The starting design was an 82-residue minibinder that laid its β-strands, a loop and a helix against a DUF2917 domain-containing protein from Rhizobacter sp. All structures and binding outcomes described here were computed, not measured.

Target sequence: MRLTSAPQTAHLQRNQTFNLRARKGQRVEVRTGQVWITQDGDPRDVILDANQCFTLDRSGHALVSALEDASFVLRDAAEVAKAAAVARRTLGGALAPSCAY

Starting binder sequence: MIEIELANIFITEEQVRFMIPVKNKNGKSLILLPRYWKEDGEIVLSKAFNPRYEKRLKEFGLTDEEYEEVEEFVRKEVKKLQ

In silico complex, binder last:
């Protein structure tokens, strides 16, 4: 899937998988449901609930799979920086969102 | 007597990782995430650091017999890859 200039929400039904060619610095931000993330070279099982995120810290093949009907946004490093800058202006910069794991 | 399905498989250099929906006799459902270690054939369930998933796992109450059925299923699936 080719991402546009605006972030898009991906939707998965329970048991469905989104294949991802990960690039370091990308972030998965879960909007609804629960997902499992696994990637080459990573021994962790990453499970995210709604309003949690995970920053991919390596490149390579990865999966985002829905453990229940779910939706998420995939952001690249530039989009992560842009979202952080917007949050600082609207929230006064008090808290930066932190990802699980 | 657990219902077992294969939803997904992810093969790495060291492991085969599974996404396995299961349903027990009480009608409770869970998606199990077993890993098969290629080096020694060990099967372990993933211990993801997620409280809601851990609670679901505890509430499902996987018995020793049910776990043996999952292991047998995993070994059968691994043999298909060889």

Binder F10 lay near target L63, while binder R17, M19 and L33 surrounded target W36. Binder R35 formed a salt bridge with target D45, and binder N50, R52 and R56 met a polar patch comprising target Q34, D49 and E68. Each mutant was built on the template, the best design so far, and compared with it. Residues below are the binder's unless assigned to the target.

The first mutant combined P21A, L30V, R52M and R56L. P21 and L30 grazed target N15 and R14, respectively, whereas both arginines contacted target Q34 and paired with its E68, R52 also reaching its D49. The complex was predicted to be far less tight than the template's. No reliable pose emerged, plausibly because hydrophobic side chains cannot compensate the acidic patch.

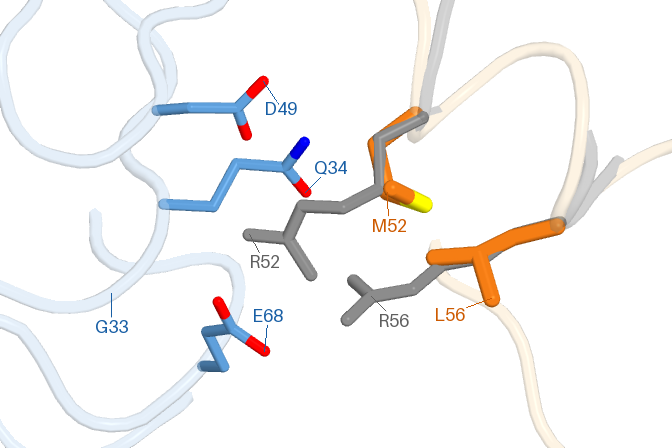
R52M and R56L beside target Q34, D49 and E68, with old side chains gray, new ones orange and target residues blue. The close-ups each come from a single predicted structure, whose polar contacts are dashed; the text follows the consensus of the predictions, so the two can differ.

F18L and A48S replaced a phenylalanine that skimmed target W36 and an alanine nestled against target D45 and I47. Predicted binding trailed the template's by a wide margin. The mutant could not be placed with confidence, and the modest original contacts did not explain why.

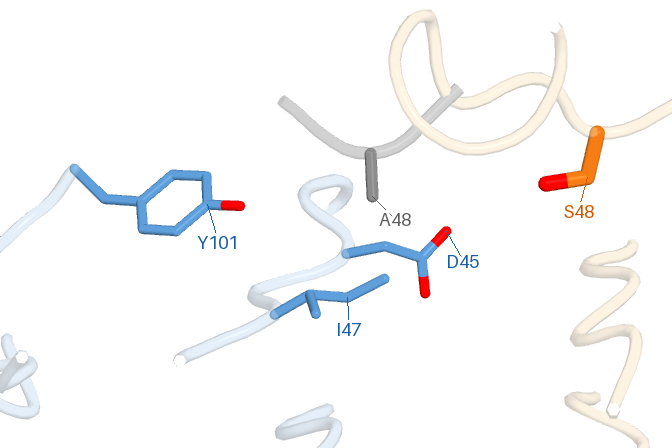
A48S beside target D45, I47 and Y101.

P21F, L33F, R35Q and S46K were tested together. P21 lay at the edge of target N15 and L33 against target W36. R35 and S46 both bonded to target D45, and R35 also to nearby backbone. The mutant was expected to associate much less readily. Its pose was uncertain, perhaps because both polar partners of target D45 had been replaced.

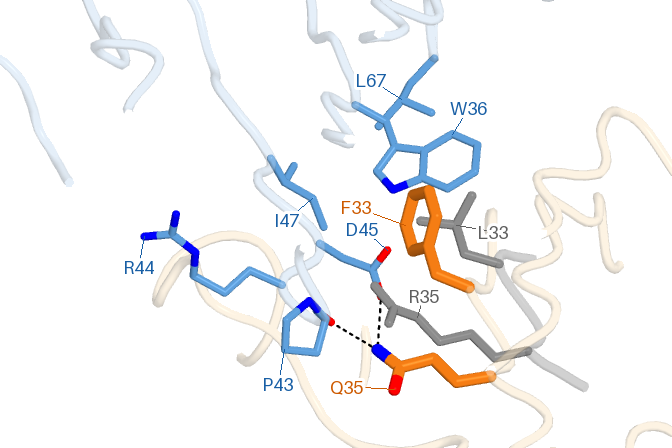
L33F and R35Q beside target W36, P43, R44 and D45.

L32V and P34F altered third-strand residues that had no steady target contact. In the model, binding moved upward, and both swaps entered the template. F34 only brushed target W36 and V32 made no lasting contact, but L6 and N8 gained hydrogen bonds to target N15, and F10 shifted from target T38 and Q39 toward its T17. The benefit was probably indirect: removing proline restores a backbone NH and may have regularized the sheet, although neither swap was tested alone.

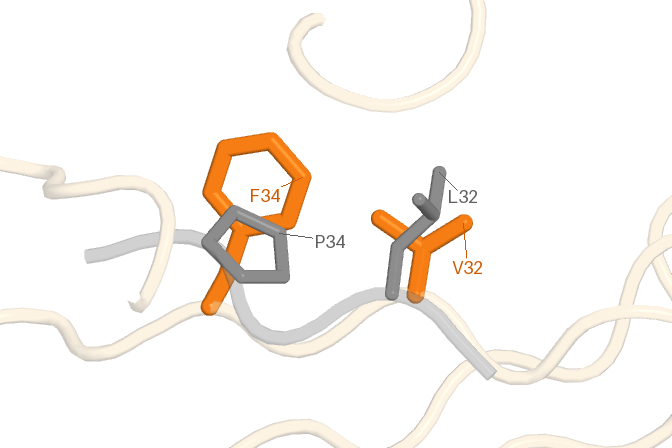
P34F and L32V, with no target residue close enough to be drawn.

The next mutant carried L30K, R35S, K47R and Y53F. L30 and K47 were peripheral, R35 lay across target W36, T38 and P43 while pairing with its D45, and Y53 rested on target I47 and L67. Predicted affinity was severely compromised. The binder shifted, F53 moved toward target W36, and S46 lost its hold on target D45. Serine at 35 was presumably too short to replace arginine's salt bridge and backbone bonds.

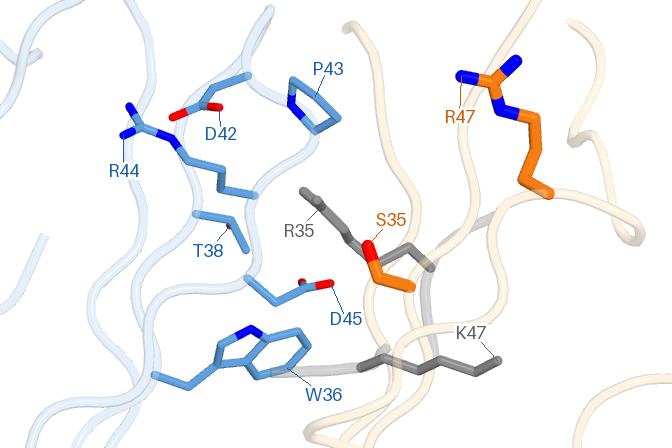
R35S and K47R beside target W36, P43, R44 and D45.

N8K, L33F, R35Y and N50S changed four contact residues. N8 hydrogen-bonded to target N15 and T17, L33 leaned on target W36 and L67, R35 paired with target D45, and N50 bonded to target Q34, I47 and D49. The modelled complex was much weaker than the template's. No dependable pose was found, and with several polar anchors altered at once, no single cause could be assigned.

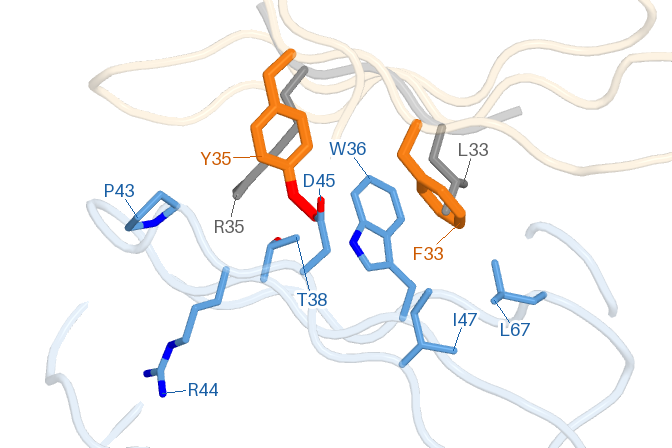
R35Y and L33F beside target W36, D45 and L67.

F10L, R17L, M19Q and L33V involved the residue covering target T17, N19 and L63 and the three surrounding target W36, of which R17 also bonded to target T38 and S65. Computed binding fell far short of the template's. The placement was unresolved, possibly because smaller or more polar residues at 10, 19 and 33 covered the hydrophobic face poorly.

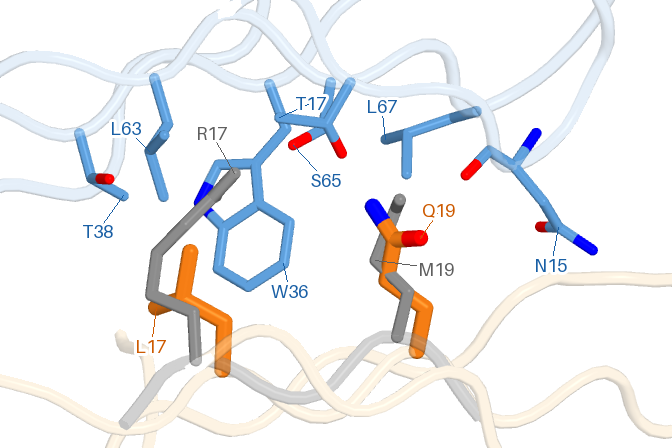
M19Q and R17L beside target W36, T38 and S65.

N50K and R52Q addressed the polar patch, where N50 bonded to target Q34, D49 and the I47 backbone, and R52 paired with target D49 and E68. Association was predicted to be far less favorable. K50 only skimmed target D45 and Y101, and Q52 settled against target I47. Adding a positive charge at 50 apparently could not replace the original bonding geometry.

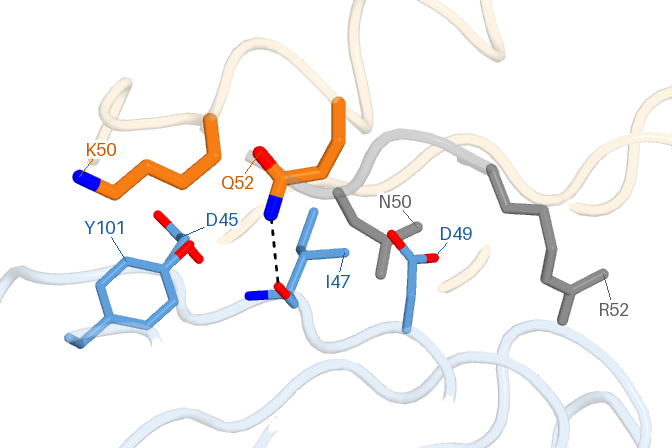
N50K and R52Q beside target D45, I47, D49 and Y101.

L6H, T12N, Q15T and R52K followed. L6 made a backbone hydrogen bond to target N15, T12 and Q15 grazed target L63 and T38, and R52 bridged the two acids. Modelled binding moved sharply downward. N12 gained a bond to target D40, but H6 lost the backbone bond, and K52 paired with target D49 without reaching its E68. Lysine may lack the broad head that lets arginine engage both.

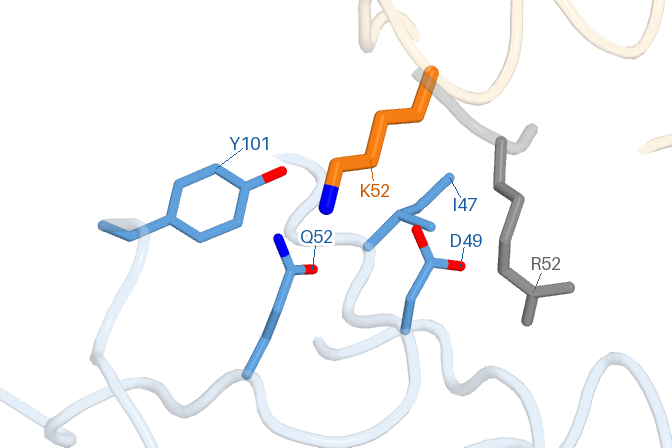
R52K beside target I47, D49 and Q52.

P21T and R52Q replaced the proline bordering target R14 and N15 and, again, the bridging arginine. The affinity prediction was greatly reduced. T21 remained peripheral, and Q52 touched target D49 without a salt bridge. N50 lost its bond to target Q34, and bonds from L6 and N8 also disappeared. Loss of arginine's charge pairing was the likelier cause.

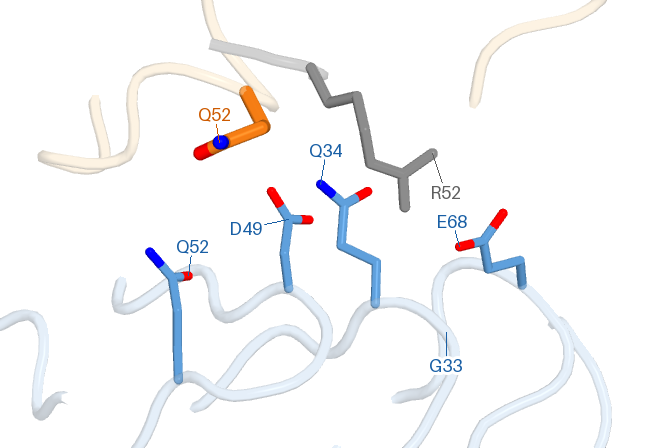
R52Q beside target Q34, D49 and E68.

L33V and W37F reduced the side chains resting on target W36 and L67 and on target P43, respectively. The complex was predicted to be far looser than the template's. It had no trustworthy pose, perhaps because the smaller residues left gaps over these nonpolar surfaces.

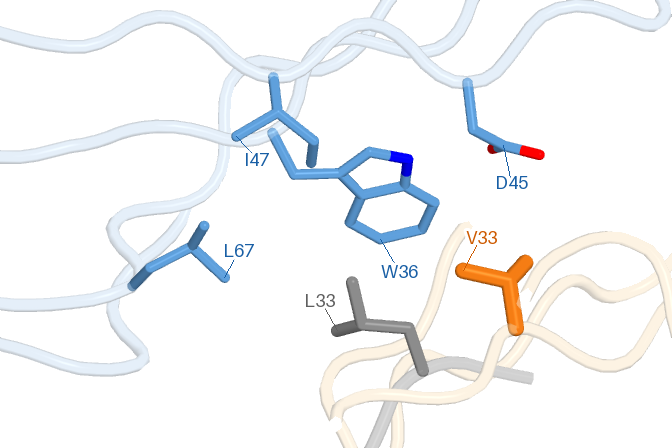
L33V beside target W36 and L67.

M19G and F34W changed the methionine spanning target N15, W36 and S65 and the phenylalanine at the fringe of target W36. Predicted binding lagged far behind the template's. G19 retained only a faint contact with target N15, W34 remained marginal, and R35 came away from target W36. Glycine probably uncovered the tryptophan and may also have loosened the strand.

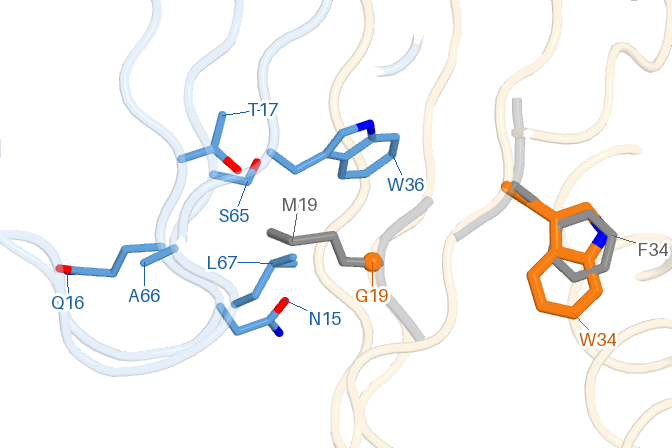
M19G and F34W beside target N15, W36 and S65.

F18L and M19L altered the marginal neighbor of target W36 and that same methionine. The mutant was computed to associate much less readily. L18 stayed marginal, and L19 kept target W36 and S65 but missed its N15, while L6 and N8 lost hydrogen bonds. Branched leucine may not match methionine's flexible reach, though F18L could have contributed.

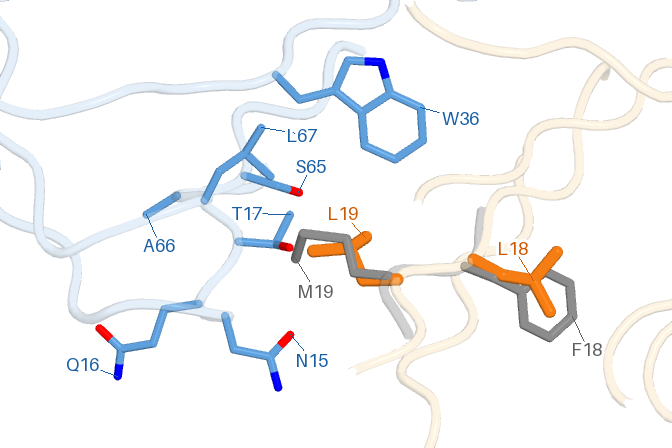
M19L and F18L beside target N15, W36 and S65.

F18M and L33F paired another swap of that marginal phenylalanine with enlargement of the leucine on target W36 and L67. According to the model, binding dropped steeply. M18 made no steady contact. F33 added target I47, but the binder shifted and N8 lost its bond to target T17, suggesting that the ring was accommodated at the expense of the fit elsewhere.

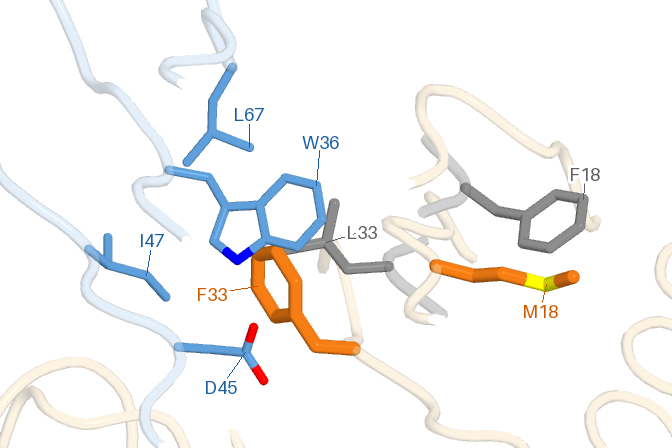
L33F and F18M beside target W36, I47 and L67.

E14S, R17N, P21N and V44R were introduced together. E14 bonded to the backbone of target G41, and R17 lay over target W36 and L63 while bonding to its T38 and S65. P21 was peripheral and V44 had no steady contact. Predicted affinity improved, and all four swaps joined the template. N17 kept target W36, L63 and T38, S14 and T12 both bonded to target D40, and N21 and R44 made no lasting contact. Removing a negative charge near target D40 may have helped, as may losing another strand proline, but the contributions were not separated.

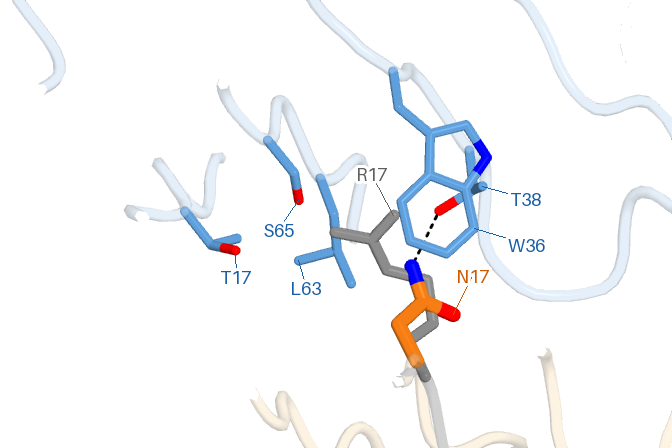
R17N beside target W36, T38, L63 and S65.

S14H, M19N, N50F and R52Y replaced the serine bonded to target D40, the methionine over target W36 and two residues bonded to the polar patch. The modelled complex was much less tight than the template's. H14 still engaged target D40, but N19 and F50 made only glancing contacts, and Y52 lay against target Q34 and D49 without salt bridges. The rings probably could not substitute for the polar bonds, nor asparagine for methionine's cover.

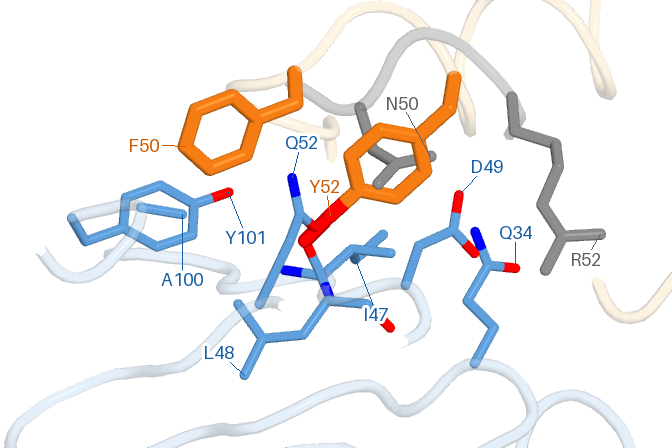
R52Y and N50F beside target Q34, I47 and D49.

E13I, Q15L, F18I and Y53F changed three residues that skirted target D40, T38 or W36, plus the tyrosine on target I47 and L67. Predicted binding trailed the template's. I13 lost contact, I18 stayed marginal and F53 kept both partners. L15 pressed against target T38, Q39, D40 and L63, while M19 lost target L67. Placing leucine against a largely polar stretch may have cost more than it gained.

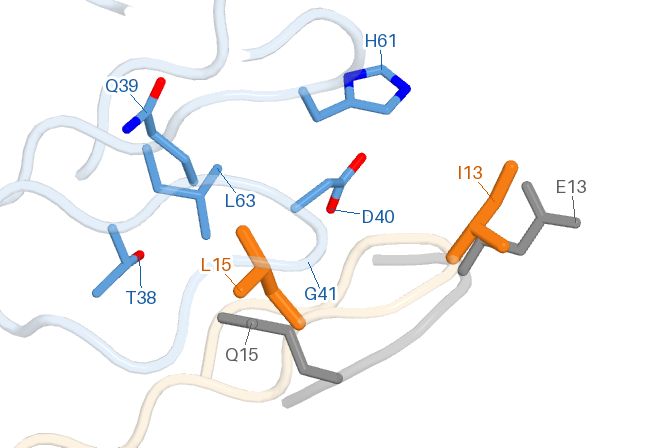
Q15L and E13I beside target T38, Q39, D40 and L63.

F10W, S14K, F18E and R52N involved the ring on target T17, N19 and L63, the serine at target D40, the marginal phenylalanine and the bridging arginine. The mutant was expected to associate less readily. W10 added a hydrogen bond to target T17, K14 held target D40 through its backbone, and E18 remained marginal. N52 bonded to target D49 but formed no salt bridges, a likely cost that the other swaps may have partly offset.

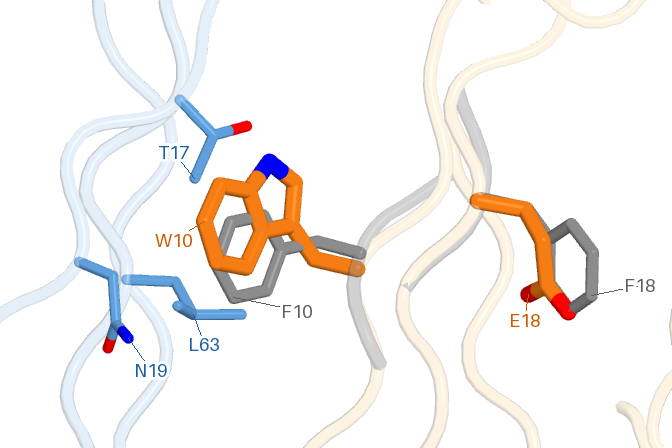
F10W and F18E beside target T17, N19 and L63.

The best design overall carried E14S, R17N, P21N, L32V, P34F and V44R. It had a confidently modelled interface and was predicted to bind better than the starting design.

Final binder sequence: MIEIELANIFITESQVNFMINVKNKNGKSLIVLFRYWKEDGEIRLSKAFNPRYEKRLKEFGLTDEEYEEVEEFVRKEVKKLQ

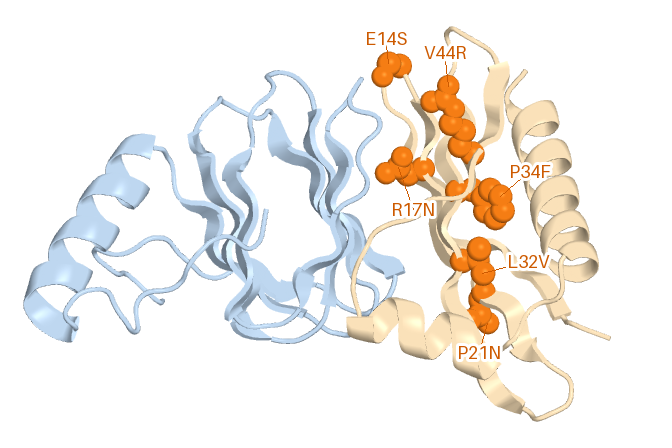
The final complex, with the target pale blue, the binder pale orange and side chains differing from the start as orange spheres.

The predictions favored hydrophobic cover of target W36 and L67 by methionine at 19 and leucine at 33, with aromatic residues at 10, 37 and 53 over target L63, P43 and I47, respectively. Around this face they favored arginine at 35 for target D45, asparagine at 50 and arginines at 52 and 56 for target Q34, D49 and E68, and compact polar residues at 8, 12, 14 and 17 for target T17, D40 and T38. Both gains included removal of a strand proline, although other mutants lacking P21 fared poorly. Because swaps were always grouped, individual preferences remain inferences, but the predictions argued against replacing R35, N50 or R52, even with another cation, and against resizing or reshaping M19 and L33.